Nanobody design against a bacterial transcriptional regulator

The target is a bacterial transcriptional regulator, possibly a single domain of it: MANEICPVRDVIARISDKWSILSIYALGAYGKLRFSELIHKIDGISHRMLTVTLRNLEGDGYIKRTVYAEVPPRVDYELTELGRSLMQELSGIIGWAEKNGKEILAFRNKK

The starting nanobody, numbered sequentially along its chain: QVQLVESGGGLVQPGRSLRLSCAASGYTGSIRYAAWYRQAPGKQRELVASILGSGRAFYADSVKGRFTISRDNGKNTVYLQMNSLKPEDTAVYYCNVNGKNYWGQGTQVTVSS

In silico complex, binder last:
Amino acid sequence: MANEICPVRDVIARISDKWSILSIYALGAYGKLRFSELIHKIDGISHRMLTVTLRNLEGDGYIKRTVYAEVPPRVDYELTELGRSLMQELSGIIGWAEKNGKEILAFRNKK
Amino acid sequence: QVQLVESGGGLVQPGRSLRLSCAASGYTGSIRYAAWYRQAPGKQRELVASILGSGRAFYADSVKGRFTISRDNGKNTVYLQMNSLKPEDTAVYYCNVNGKNYWGQGTQVTVSS
């Protein structure tokens, strides 16, 4: 059993970074978005970091990338069904962070 | 087994209002994420509004300022208040509660002069 919890640790590790969490959050909150819209929704993320983040999320099946034959080509990102189920779990944690953030920051700043 | 039932749709003139309801039965947890989607004929289903467990809400640009999503935790019900309806709001509206595989049959909203 302990050796068989590696999938759990792997799944958590791959989504535990702030950019993965914020990307899932933005797509869950606003729906289908283009890359440039995600850059604007995710304060402070670089183009390089968003590219890496989206590639990893797509590779794990949380998001779907759709390319439209336009000039210039349009690329949209959206949550898959698996991604929406993850968003449901993450929304609880995000809500907790919003509610408790001032207290946490106040405690941190006492040092 | 979770079942979602959307209601409140209808035929209305432009500028009028409708309130959609989504009742979740068979669900024993709290609503921590909910969304309203719509699908017009020949178009992809699009997210219209979403609401988090905290009560924070998000809207598509096309409906911002006109639509309001809300929920009643005691009733496991999600609402969509739709004001200043336009013909382009015509679609079947679907709710999704807590993300996965629990889609209702939808409720038709038709806005025509």

All structures and effects on binding described here are computer predictions, not measurements.

The starting nanobody is the first reference, the best design so far. Its Tyr33, in CDR1, hydrogen-bonds to the backbone of target Gly28 and packs against target Gly28, Met87 and Gln88. What does Y33R do?

Result: Predicted affinity decreases sharply, and no reliable binding pose emerges. A flexible, charged arginine is probably a poor substitute for a ring on this uncharged patch.

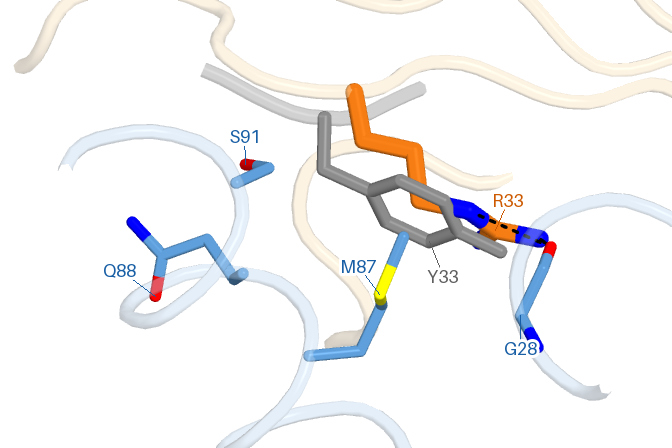
Y33R near target Gly28, Met87, Gln88 and Ser91, with the old side chain gray, the new one orange and target residues blue. Here and below, any dashes link polar atoms that lie close in one sampled model; a bond that most other predictions lack is treated as absent in the text.

In CDR3, the binder's Asn101 forms a hydrogen bond with target Glu81. How does N101D compare with the reference?

Result: Predicted affinity is about the same, so Asn101 stays. The aspartate gains a salt bridge to target Arg84 and touches target Glu81 through packing and a backbone hydrogen bond. It also puts its negative charge near that glutamate, so attraction and repulsion may cancel.

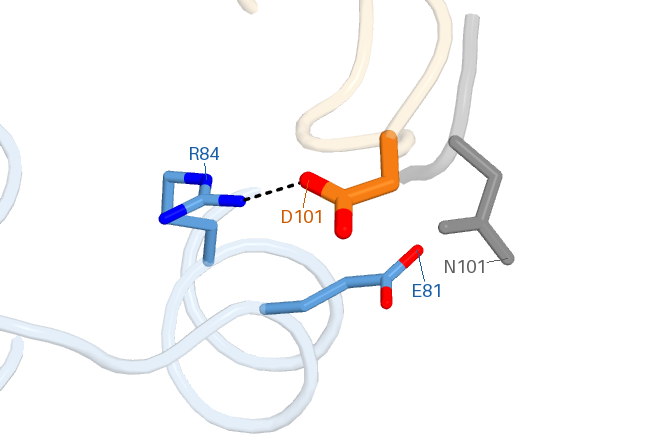
N101D with target Glu81 and Arg84.

Y33H puts a smaller, more polar ring in place of the binder tyrosine that contacts target Gly28, Met87 and Gln88. What follows?

Result: Predicted affinity decreases, though less than with arginine. The binder cannot be placed with confidence. Histidine may preserve some of the flat shape while lacking the reach of tyrosine.

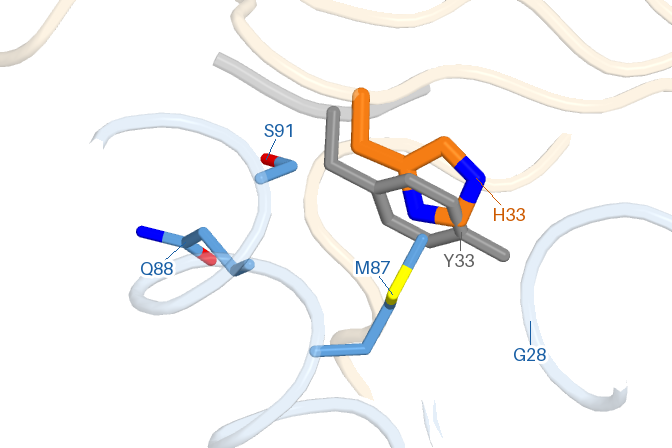
Y33H beside target Gly28, Met87, Gln88 and Ser91.

The binder's Lys100, in CDR3, has no consistent contact with the target. What is the effect of K100L?

Result: The variant shows a decrease in predicted affinity and has no dependable pose. Contacts do not explain this, since the lysine had no steady ones to lose.

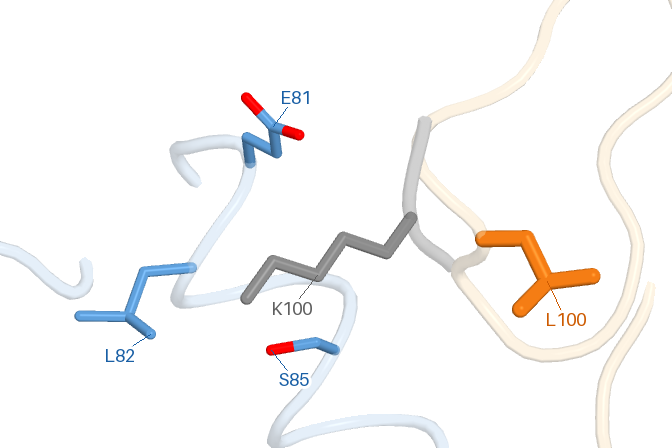
K100L with target Glu81, Leu82 and Ser85.

Arg32 in the binder's CDR1 makes a salt bridge with target Glu89 and a backbone hydrogen bond to target Ser91. How does R32Y fare?

Result: There is a large decrease in predicted affinity, and the pose becomes uncertain. Tyrosine cannot form the salt bridge, and its rigid ring may fit poorly where a flexible chain lay.

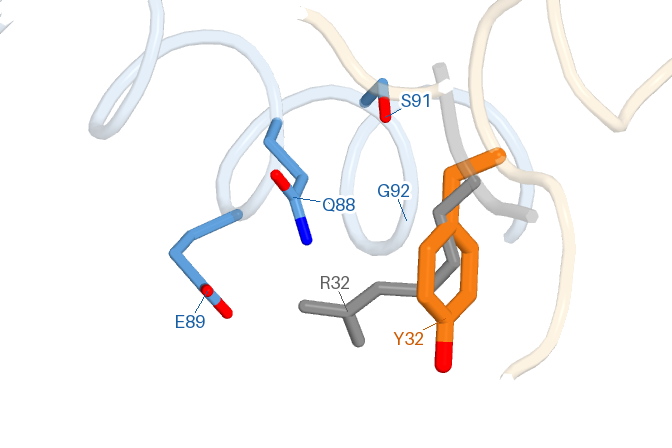
R32Y near target Gln88, Glu89, Ser91 and Gly92.

Phe58 in the binder's CDR2 rests against target Ala29 and Tyr30. What happens when F58L makes this side chain aliphatic?

Result: Predicted affinity decreases steeply, with no convincing pose. Leucine is also hydrophobic, which suggests that the size and flat face of the ring matter here.

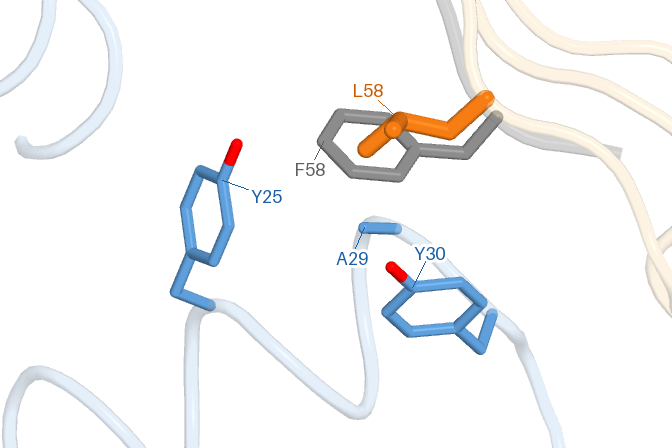
F58L with target Tyr25, Ala29 and Tyr30.

R32H replaces the binder arginine that contacts target Glu89 and Ser91 with histidine. Where does this leave the design?

Result: Predicted affinity decreases, less severely than with tyrosine, and the pose is again unresolved. Histidine is short and mostly neutral, so both replacements point to a need for arginine's length or charge.

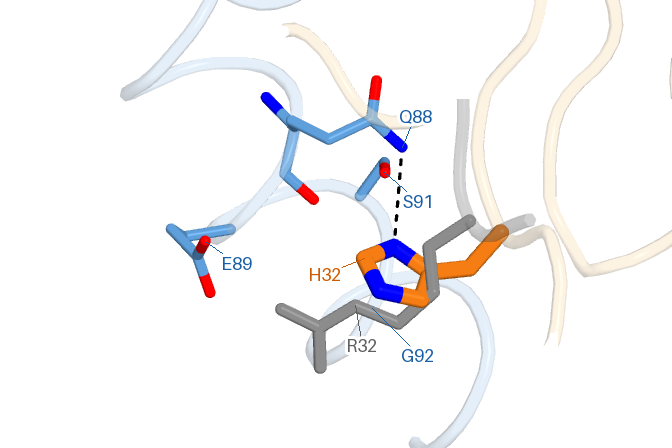
R32H near target Gln88, Glu89, Ser91 and Gly92.

The binder's Ser50, in CDR2, lies against target Ala29 and hydrogen-bonds to its backbone. What does S50Y change?

Result: A large decrease in predicted affinity comes with the loss of a reliable pose. Serine sits close to the target's main chain, where there is probably no room for a bulky ring.

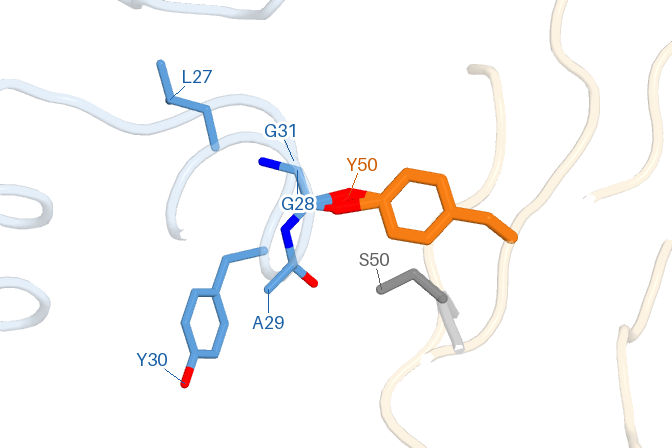
S50Y beside target Leu27, Gly28, Ala29, Tyr30 and Gly31.

S50N offers a medium-sized polar group in place of the binder serine bonded to target Ala29. How does it compare?

Result: Predicted affinity decreases, though not as far as with tyrosine, and no clear pose is found. Asparagine can donate hydrogen bonds, so its extra size or different geometry is the likelier problem.

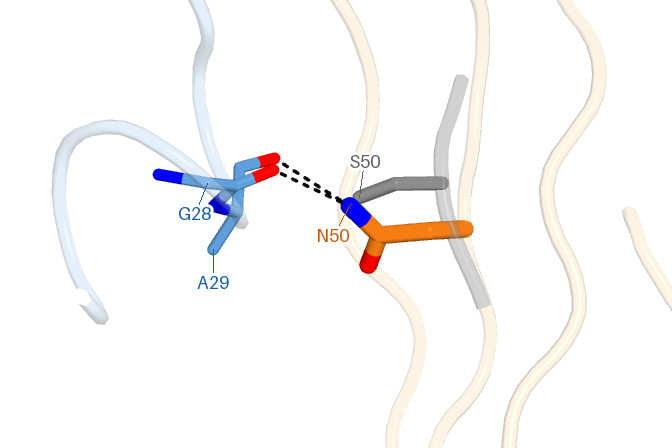
S50N with target Gly28 and Ala29.

Y33F removes only the hydroxyl from binder Tyr33, which hydrogen-bonds to target Gly28 and packs against target Gly28, Met87 and Gln88. What is the outcome?

Result: Predicted affinity decreases, and the binder's placement is uncertain. The ring is unchanged, so the hydroxyl's bond seems to help hold this particular reference in place.

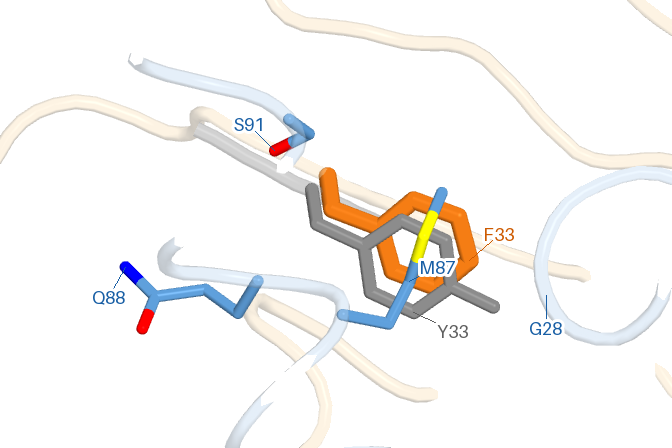
Y33F beside target Gly28, Met87, Gln88 and Ser91.

Leu52 in the binder's CDR2 packs against target Tyr25 and Ser91. What does an aromatic ring do here, in L52F?

Result: Predicted affinity increases, and this variant becomes the reference. Phe52 keeps both contacts and adds target Ala29 and Met87, probably filling a largely nonpolar space between helices more fully. Elsewhere, binder Leu47 gains packing against target Tyr30, while binder Arg32 loses its backbone bond to target Ser91.

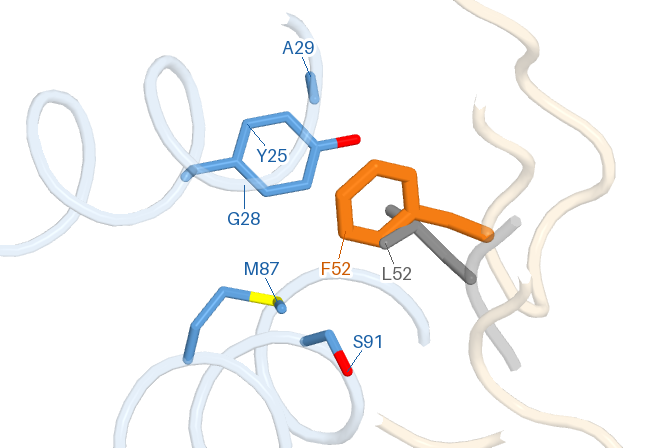
L52F among target Tyr25, Gly28, Ala29, Met87 and Ser91.

The binder's Gly99, in CDR3, only grazes target Arg84 and Gln88. How does G99W affect the new reference?

Result: Predicted affinity increases, and Trp99 is carried forward with Phe52. The tryptophan hydrogen-bonds to the backbone of target Gly28 and packs against target Gly28, Arg84, Met87, Gln88 and Ser91. Its broad ring, which includes an NH donor, appears to fill space that glycine left empty. Binder Arg32 gains a hydrogen bond to the backbone of target Gln88, and binder Lys100 also bonds to Gln88. Binder Tyr33 no longer packs against target Met87, nor binder Ser50 against target Ala29.

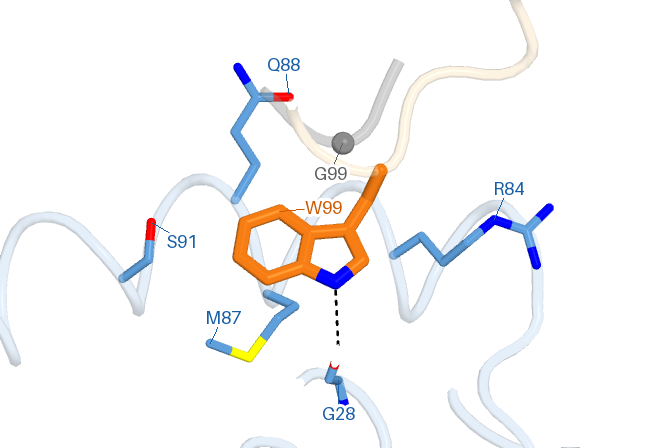
G99W among target Gly28, Arg84, Met87, Gln88 and Ser91.

Arg56 in the binder's CDR2 has a salt bridge to target Glu98 and a hydrogen bond to target Tyr25. What comes of R56Y?

Result: Predicted affinity decreases greatly, and the binder shifts on the target. Tyr56 packs against target Arg84 instead. Binder Arg32 loses its bond to the backbone of target Gln88, and binder Tyr33 loses its contacts with target Gly28. The arginine's charge and hydrogen bonding probably helped set the binder's orientation.

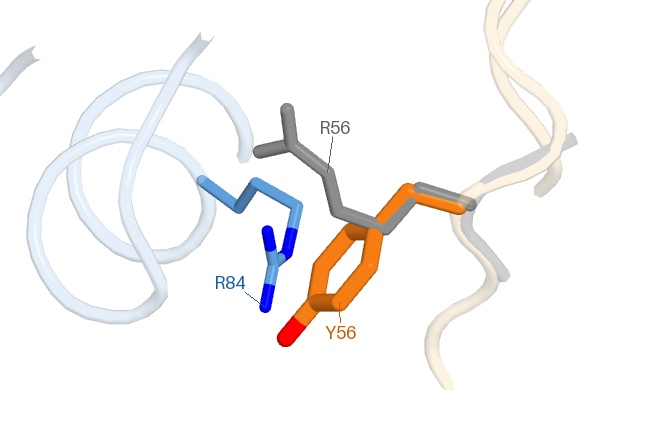
R56Y with target Arg84, the old binder superimposed on the new pose.

In the present reference, binder Asn101 has no lasting contact with the target. What does N101D do in this setting?

Result: Predicted affinity is again essentially unchanged, and the replacement is not kept. The aspartate makes no steady contact either, so the position seems peripheral.

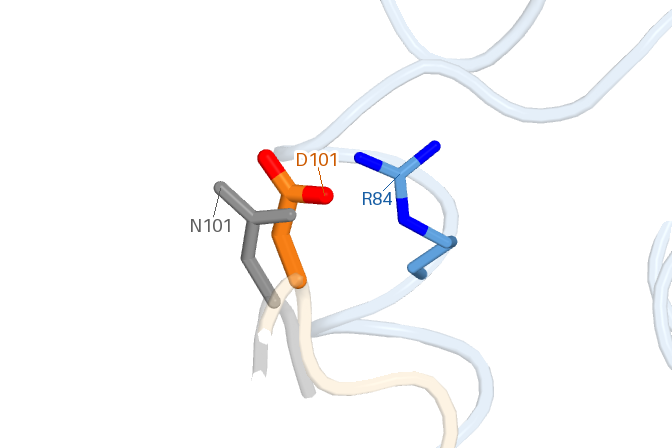
N101D with target Arg84.

Binder Phe58 now lies against target Tyr25 as well as Ala29 and Tyr30. How does F58L fare alongside Phe52 and Trp99?

Result: The decrease in predicted affinity is large. Leu58 still touches target Ala29 and Tyr30 but misses Tyr25. Binder Tyr33 loses its packing on target Gly28, binder Phe52 its packing on target Met87, and binder Asp61 its salt bridge to target Lys41. New hydrogen bonds, from binder Arg32 to target Ser91 and from binder Tyr37 and Asn96 to target Arg84, do not compensate. The ring at 58 probably supports the fit of the wider interface.

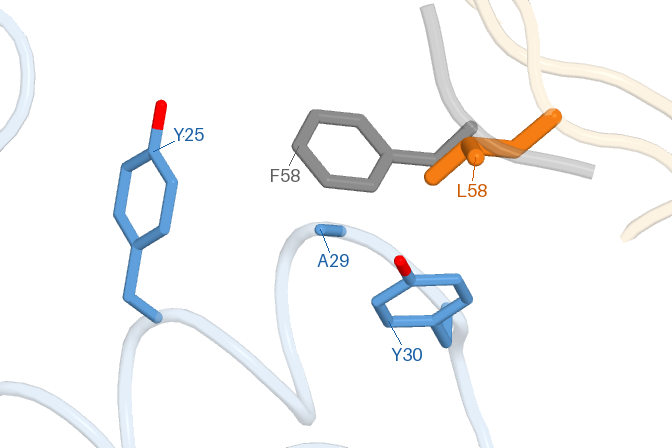
F58L beside target Tyr25, Ala29 and Tyr30.

Binder Tyr33 now packs only against target Gly28 and still hydrogen-bonds to its backbone. What does Y33F do to this reference?

Result: Predicted affinity increases, and Phe33 joins the reference. It keeps the packing and gives up the hydrogen bond. The same replacement was unfavorable before Phe52 and Trp99 were present. One possible reason is that Trp99 now also bonds to the backbone of target Gly28, making the hydroxyl redundant and perhaps costly to bury.

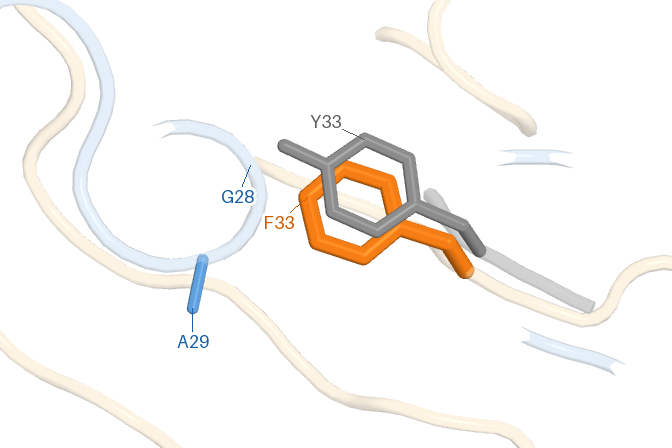
Y33F with target Gly28 and Ala29.

Tyr59 in the binder's CDR2 only brushes target Tyr30. What is the effect of Y59M?

Result: A decrease in predicted affinity leaves the reference as it was. Methionine makes similarly slight contact with target Tyr30, so the contacts offer no explanation. The tyrosine may help support the nanobody's own structure.

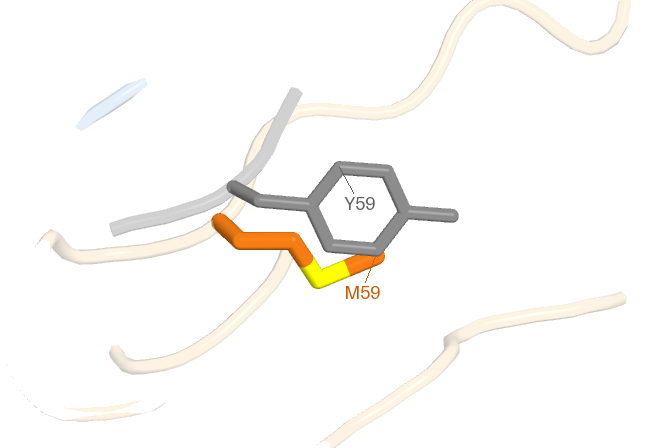
Y59M, with no target residue close enough to be drawn.

Binder Trp99 hydrogen-bonds to target Gly28 and packs against target Gly28, Arg84, Met87, Gln88 and Ser91. What happens when W99G restores glycine with Phe33 and Phe52 in place?

Result: Predicted affinity decreases sharply. Gly99 makes only a backbone hydrogen bond to target Arg84, and binder Arg32 loses its bond to the backbone of target Gln88. Binder Phe33 picks up target Met87 and binder Phe52 picks up target Ser91, but these contacts apparently cannot replace the tryptophan's. With no hydroxyl at 33 either, both hydrogen bonds to target Gly28 are now gone.

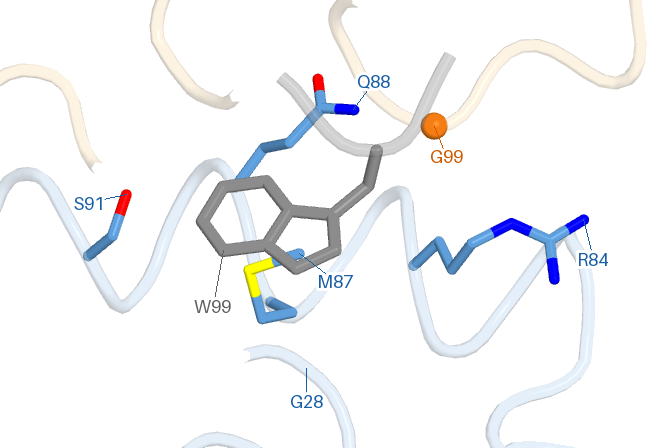
W99G among target Gly28, Arg84, Met87, Gln88 and Ser91.

The best design overall is Y33F/L52F/G99W. It shows a large increase in predicted affinity over the start, and its modelled interface is moderately confident.

Its sequence is: QVQLVESGGGLVQPGRSLRLSCAASGYTGSIRFAAWYRQAPGKQRELVASIFGSGRAFYADSVKGRFTISRDNGKNTVYLQMNSLKPEDTAVYYCNVNWKNYWGQGTQVTVSS

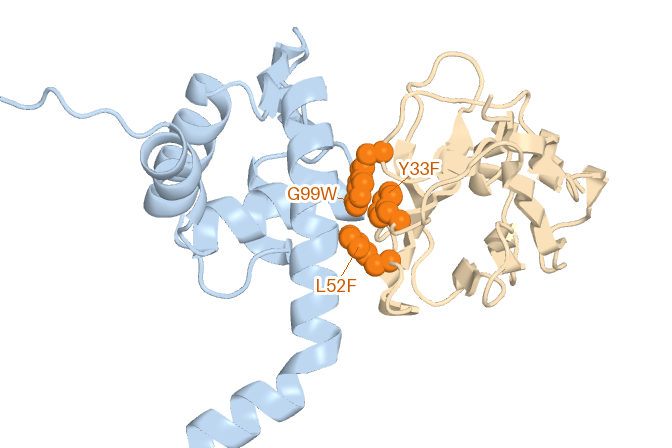
The whole final complex, with the target pale blue, the binder pale orange and side chains that differ from the start as orange spheres.

For this target, the predictions favor aromatic rings over the helical surface formed by its Tyr25, Gly28, Ala29, Tyr30 and Met87. Binder positions 52 and 58 do better with phenylalanine than with leucine. Tryptophan at 99 supplies broad packing, extending to target Arg84, Gln88 and Ser91, and a hydrogen bond to the backbone of target Gly28. Position 33 is best served by a six-membered ring: tyrosine in the starting design, but phenylalanine once Phe52 and Trp99 are present.

Around these rings, the predictions favor a small serine at binder position 50, bonded to the backbone of target Ala29, and arginine at 32 and 56. In the final model, binder Arg32 bonds to target Gln88 and Ser91 and binder Lys100 to target Gln88, while target Glu98 pairs with binder Ser54 and is no longer in steady contact with Arg56. Framework residues Gln44, Leu47 and Asp61 add contacts, though no replacement tests them.

The replacements to avoid, on these predictions, are bulkier side chains at binder position 50, rings in place of either arginine, arginine or histidine at 33, leucine at 58 or 100, methionine at 59 and glycine at 99. Asparagine and aspartate serve about equally well at 101.